The target was a protein from Nitrospira sp. that contains a fervidolysin-like N-terminal prodomain, and the sequence used may represent just one domain of it.

Target sequence: MTTPHAFDPSKKSLPPRFAPNEVLVKFKDRVSPERIAAILKDNRTDVITELRRERLYHVRILDDRSVESAITRLISYREVEYAEPNYLYETQK

The site combined a helical face (E68, S69, T72, R73, I75, S76), strand residues (K26, L56, E81, Y82) and loop residues (K28, Y77, R78, V80). The binder was a 121-residue nanobody, numbered here sequentially rather than by an antibody scheme.

Starting design: QVQLVESGGGLVQAGGSLRLSCTASGYTGIFDLMAWYRQAPGKERELVAAISSNGSSVYADSVKGRFTISRDNTKNTVSLQMDSLKPEDTAVYYCNARLIRRGGRKSEDFWGQGTQVTVSS

Predicted structure:
Amino acid sequence: MTTPHAFDPSKKSLPPRFAPNEVLVKFKDRVSPERIAAILKDNRTDVITELRRERLYHVRILDDRSVESAITRLISYREVEYAEPNYLYETQK
Amino acid sequence: QVQLVESGGGLVQAGGSLRLSCTASGYTGIFDLMAWYRQAPGKERELVAAISSNGSSVYADSVKGRFTISRDNTKNTVSLQMDSLKPEDTAVYYCNARLIRRGGRKSEDFWGQGTQVTVSS
Repeated sequence: MTTPHAFDPSKKSLPPRFAPNEVLVKFKDRVSPERIAAILKDNRTDVITELRRERLYHVRILDDRSVESAITRLISYREVEYAEPNYLYETQK
Repeated sequence: QVQLVESGGGLVQAGGSLRLSCTASGYTGIFDLMAWYRQAPGKERELVAAISSNGSSVYADSVKGRFTISRDNTKNTVSLQMDSLKPEDTAVYYCNARLIRRGGRKSEDFWGQGTQVTVSS
């Protein structure tokens, strides 16, 4: 069985649903806005929404990388606290 | 205490190959990311390759097609197969492991002491 969901065929099409070209990335405290911008540019992302007090960025992937590949690269930066897909709330529990 | 120990560095002629290995001790779980960085004299430390707990990998553009990262989660070991080595690959190579604590959404990094790779022309 390659799908983690039980027997429900509609759930086979429902691994955690997320936007295919978006990531949420949180930066550690004390990372400068200039460094954040540099990292996001080097990772070919564009900011959709910025929560500056939270150091949390909702970004769009500008190339054809998968969300998983983009996350792997982002979390390889010491300045990044975590990164995750932008999960769709209607289908996430 | 988590300790990362690298091995496999050395001197090799251009066009040759080396395999770096790094084993984490003092932790029995699975790291979210294991990675190799390198630092040449006078340069900043840069990412060479990284691999996630589920096998997703990324590479610096300068090493794509020549280097292959792999990991063994049961032994907490990460390896870097380096083929077609160039003098520009000369650097100290550092092993990195990252743990991301989802409950608190915090990360912790562990570093090895580094292993020298020297590629002669």

All structures and binding outcomes below were computed predictions, and none was measured.

In the starting model, binder residues L33, Y37 and L47 gathered around target S76, while N54, S56 and V58 of CDR2 lay along the helix. CDR3 reached the neighbouring loop and strand residues through R98, I100, S107 and D109, and framework W111 rested against target R78. Each variant was made from the running best, initially this design, and compared with it.

R98D, in CDR3, gave a predicted loss. The arginine had hydrogen-bonded to the backbone of target I75, Y77, R78 and V80, despite lying near the positive charge of target K28. Aspartate might have suited that lysine, but it is short and cannot donate hydrogen bonds to backbone carbonyls, which probably mattered more. The variant could not be placed reliably on the target.

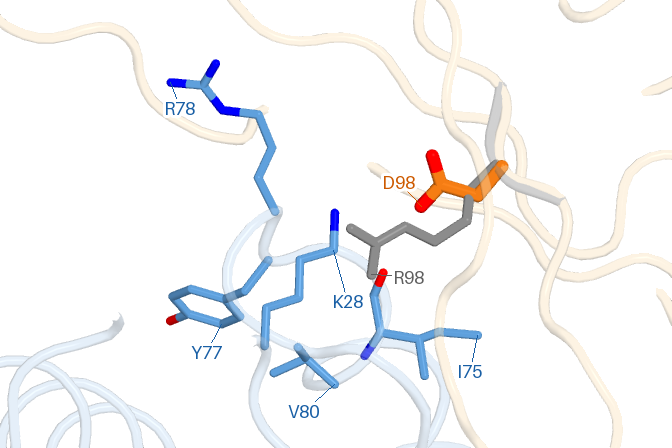
R98D overlaid on the earlier pose, with the old side chain in gray, the new one in orange and target K28, I75, Y77, R78 and V80 in blue. Here and below, any dashes link polar atoms that lie close in one sampled model; some don't hold up in repeat predictions, and the text doesn't count them.

R98Y/K106R came out as a predicted loss. Binder K106 had only grazed target E81, and no dependable pose emerged to show the new contacts. A tyrosine hydroxyl seemed unlikely to replace the several backbone bonds of R98, although the two substitutions were not tested separately.

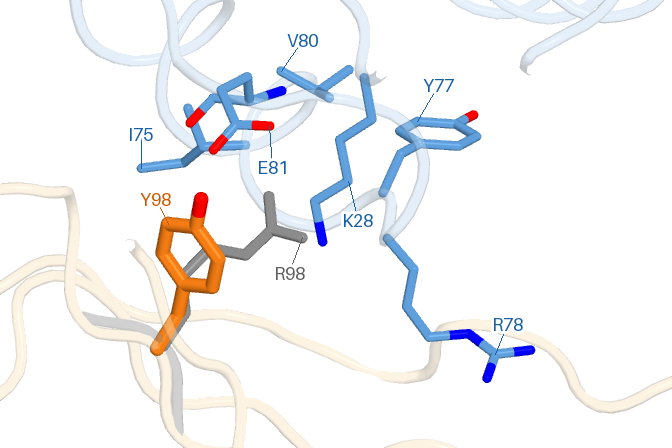
R98Y overlaid on the earlier pose, with target K28, I75, Y77, R78, V80 and E81.

With S56G/S107K, the result was a predicted loss. In CDR2, S56 had packed against target E68 and hydrogen-bonded to target T72, while S107 in CDR3 had bonded through its backbone to target E81. Glycine removed one hydroxyl and lysine replaced the other with a long charged group. Either could have been costly, and the pose was too uncertain to say which.

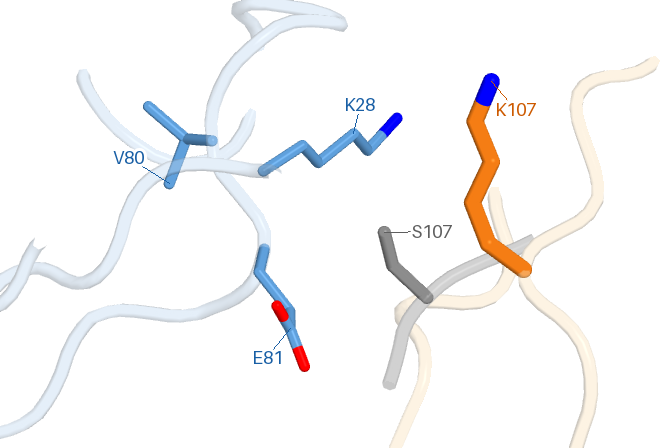
S107K beside target K28, V80 and E81.

The CDR3 pair R105N/D109P produced a predicted loss. Binder R105 had made only marginal contact with target E81, whereas D109 had formed a salt bridge with target K28. Proline removes that charge and constrains the backbone, making it the likelier cause, though there was no trustworthy pose to support this.

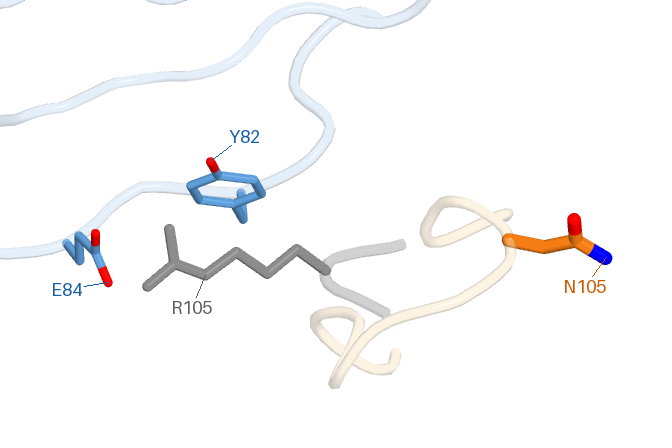
R105N overlaid on the earlier pose, with target Y82 and E84.

N54R/G104L brought a predicted gain and became the running best. In CDR2, the asparagine's hydrogen bond to target E68 gave way to an arginine that both packed against the glutamate and formed a salt bridge with it. Position 104 in CDR3 had no stable target contact before or after. The contacts therefore pointed to R54, but an effect of leucine on the shape of CDR3 could not be excluded.

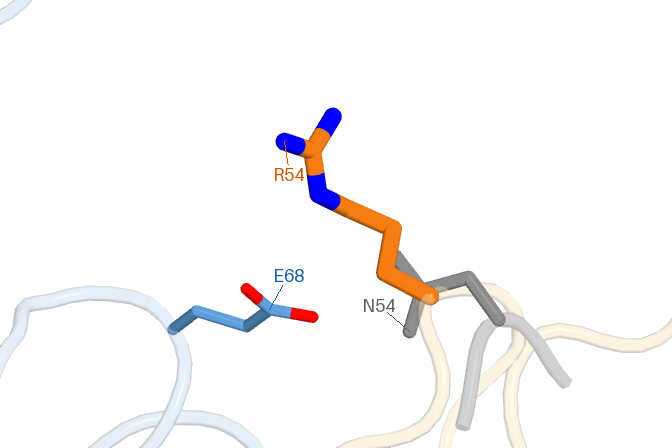
N54R beside target E68.

A large predicted loss followed from R98Q/I100P. In the running best, R98 bonded to the backbone of target I75 and V80, and I100 lay against target I75 and Y82. Glutamine offers less reach and fewer donors than arginine, and proline may have distorted CDR3 while giving up the isoleucine's packing. The modelling found no convincing arrangement for the complex.

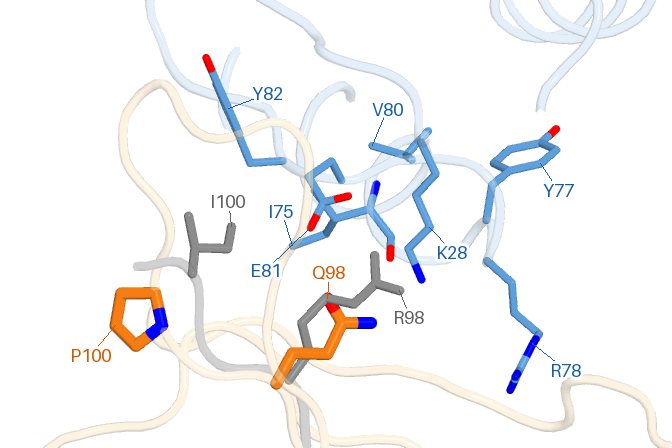
R98Q/I100P overlaid on the earlier pose, with target residues including I75, V80 and Y82.

I100T alone registered a predicted loss. Where isoleucine had packed against target I75 and Y82, the smaller, more polar threonine merely brushed Y82. A new salt bridge between binder R105 and target E84 did not make up the difference, suggesting that this patch needed a substantial hydrophobic side chain.

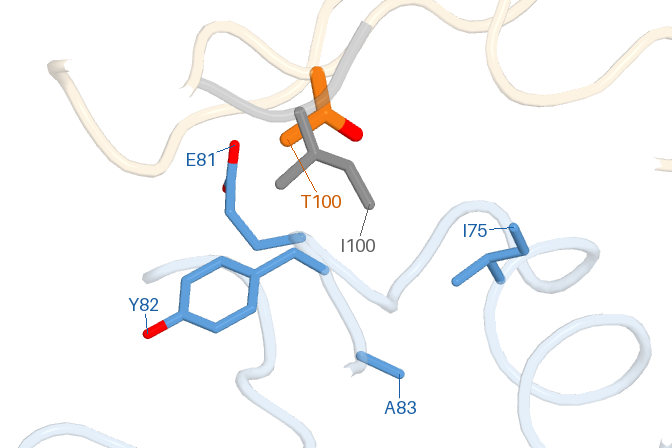
I100T with target I75, E81, Y82 and A83.

I30T, in CDR1, yielded a predicted gain and was carried forward. Neither the isoleucine nor the threonine made persistent contact with the target, so the contacts did not explain the result.

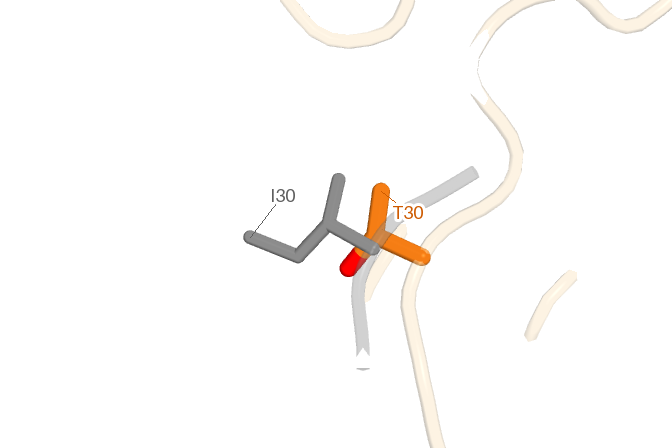
I30T, with no target residue near enough to be drawn.

R98L led to a large predicted loss. The arginine had been bonding to the backbone of target I75, Y77 and V80, and the leucine variant had no reliable pose. Leucine removed the positive charge near target K28, but its side chain cannot form hydrogen bonds. Those bonds appeared to be worth more than any relief from repulsion.

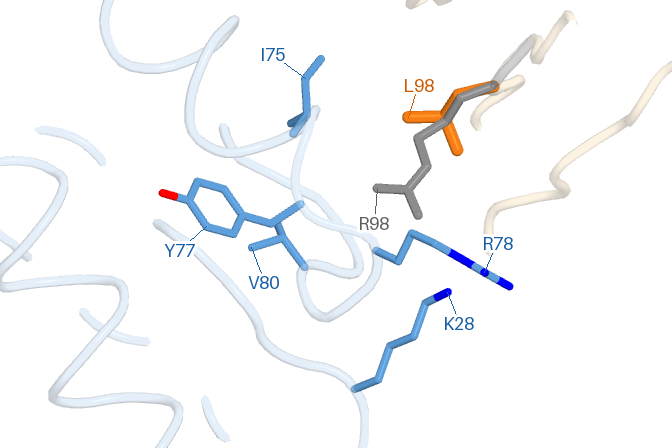
R98L overlaid on the earlier pose, with target K28, I75, Y77, R78 and V80.

For R98K, the outcome was a predicted loss. Lysine kept the positive charge near target K28 and packed against target I75, but the backbone hydrogen bonds disappeared. Charge and length alone were apparently insufficient. The likely requirement was arginine's flat guanidinium group, which can donate to several carbonyls at once.

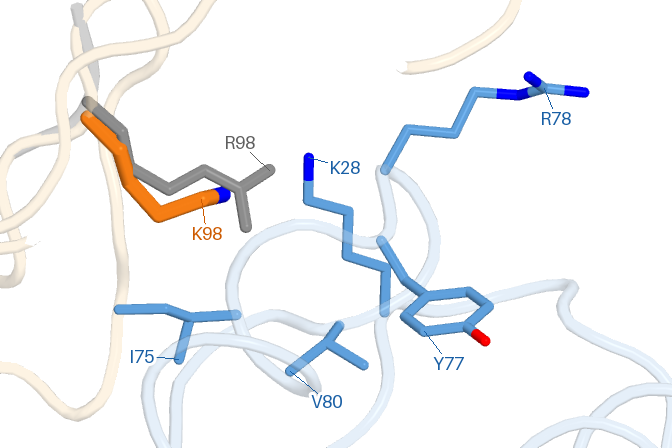
R98K with target K28, I75, Y77, R78 and V80.

L33F/R98L resulted in a large predicted loss. L33 in CDR1 had rested on target I75 and S76, next to the backbone held by R98, and the variant could not be positioned with confidence. Because R98L had already caused a large predicted loss alone, this showed only that phenylalanine did not rescue it.

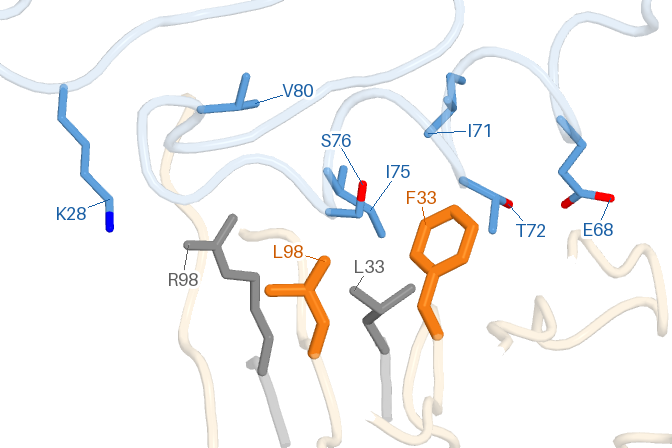
L33F/R98L with target residues including K28, I75, S76 and V80.

S56A/R105Y returned a predicted loss. Alanine preserved the packing against target E68 and T72 but lacked the hydroxyl that had bonded to T72. At binder position 105, tyrosine removed a positive charge near target K26 and packed against target Y82, while binder S52 gained a hydrogen bond to target E68. Since those changes looked favorable, the missing hydroxyl was a plausible cause, though it was not isolated.

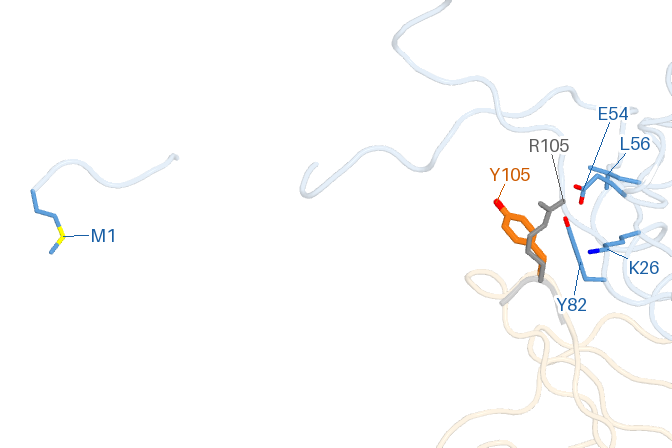
R105Y with target M1, K26, E54, L56 and Y82.

The CDR2 pair S52G/R54L gave a predicted gain and became the running best. Serine had packed against target T72, which glycine hardly reached. Binder R54 by then showed packing against target E68 without the earlier salt bridge, and leucine kept that packing.

Nearby, binder S56 switched its hydrogen bond from target T72 to E68 and gained contact with target S69, while framework Y37 lost its bond to the backbone of target S76. Glycine may have let CDR2 settle differently on the helix, but neither substitution could be credited alone.

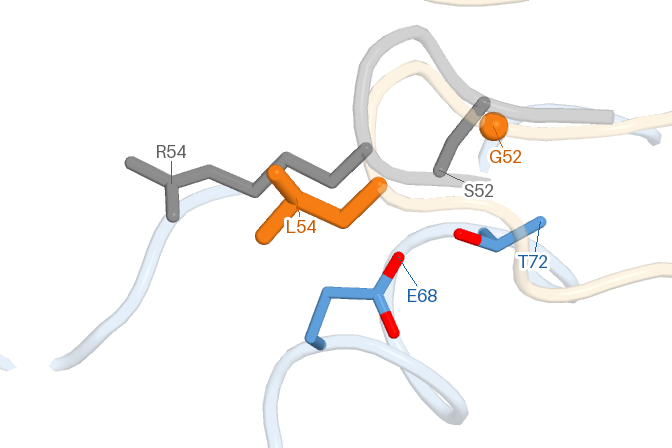
S52G/R54L beside target E68 and T72.

D32E/S107N ended in a predicted loss. Position 32 in CDR1 only skimmed target I75 with either acid. Binder S107, however, had held target E81 through hydrogen bonds involving both backbone and side chain, and asparagine made only glancing contact with target K28, V80 and E81.

Elsewhere, binder R98 lost its bond to the backbone of target Y77, and binder Y37 and R105 stopped packing against target R78 and Y82, respectively. A new salt bridge from binder R102 to target E84 did not compensate. The larger residue at 107 may have shifted CDR3, though D32E could also have contributed.

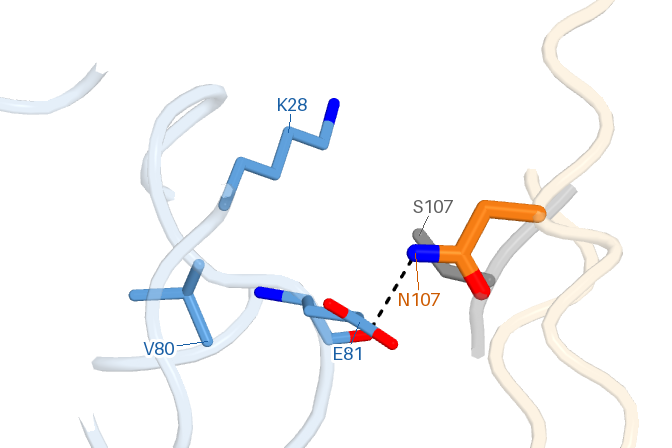
S107N beside target K28, V80 and E81.

G52Q caused a large predicted loss. Glycine had scarcely touched target T72, yet with glutamine no credible pose was found. Serine and glycine had both been accommodated here, so the position probably had room only for a small residue.

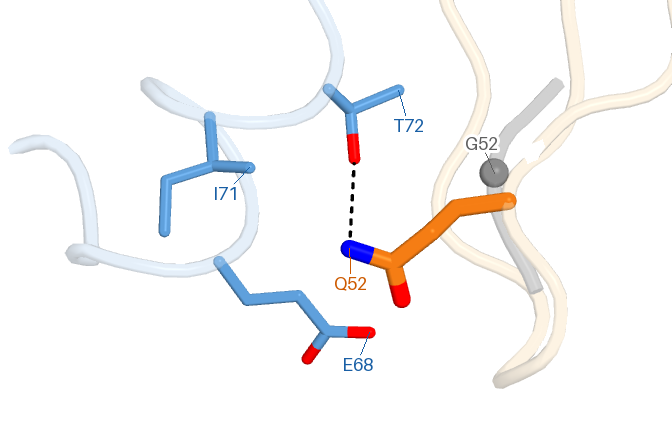
G52Q with target E68, I71 and T72.

With S107G/D109E came a large predicted loss. Binder D109 now formed its salt bridge with target R78, and glutamate retained it. Glycine at 107 lost the hydrogen bonds to target E81 and made no lasting contact, while binder R102 again paired with target E84. The lost bonds and added flexibility were the likelier explanation, although the longer acid was not tested alone.

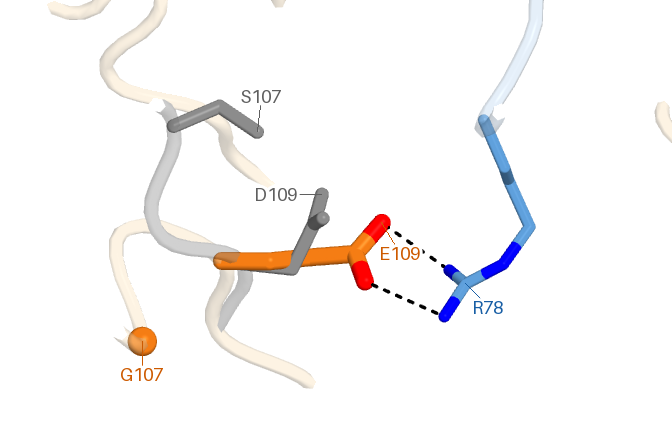
S107G/D109E beside target R78, with the old binder overlaid on the new pose.

The overall best design carried I30T/S52G/N54L/G104L relative to the start, with position 54 having passed through arginine. It represented a large predicted gain over the starting design, and its interface was modelled with moderate confidence.

Final design: QVQLVESGGGLVQAGGSLRLSCTASGYTGTFDLMAWYRQAPGKERELVAAIGSLGSSVYADSVKGRFTISRDNTKNTVSLQMDSLKPEDTAVYYCNARLIRRGLRKSEDFWGQGTQVTVSS

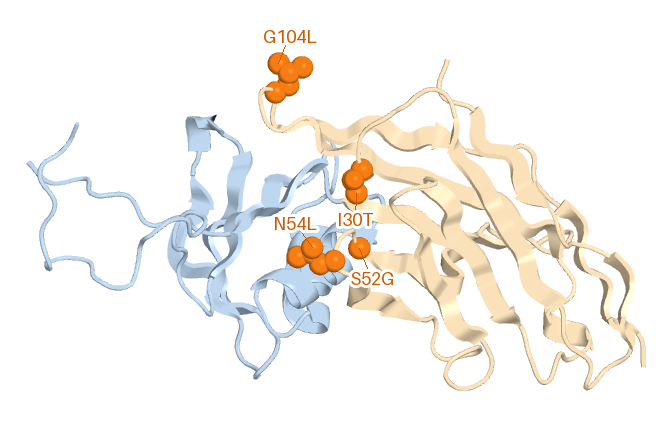
The whole final complex, with the target in pale blue, the binder in pale orange and side chains that differ from the start as orange spheres.

For this target, the predictions favored a CDR3 with arginine at 98 to bond to the backbone of target I75, Y77 and V80, and a hydrophobic residue such as isoleucine at 100 to cover target I75 and Y82. On the weaker evidence of paired substitutions, they also favored serine at 107 against target E81, an acid at 109 within reach of target R78 or K28, and a small hydroxyl-bearing residue at 56. Along the helix, the preferred CDR2 combined glycine at 52 with leucine at 54 against target E68. Binder L33, Y37, V58, R105 and W111 supplied further packing, though their individual importance was not established.

The changes to avoid, as modelled, were replacing R98 even with lysine, putting a small polar residue at 100 and adding bulk at 52. Variants that replaced S107 or introduced proline into CDR3 also gave predicted losses, and new salt bridges to target E84 never offset the contacts lost at the core of the site.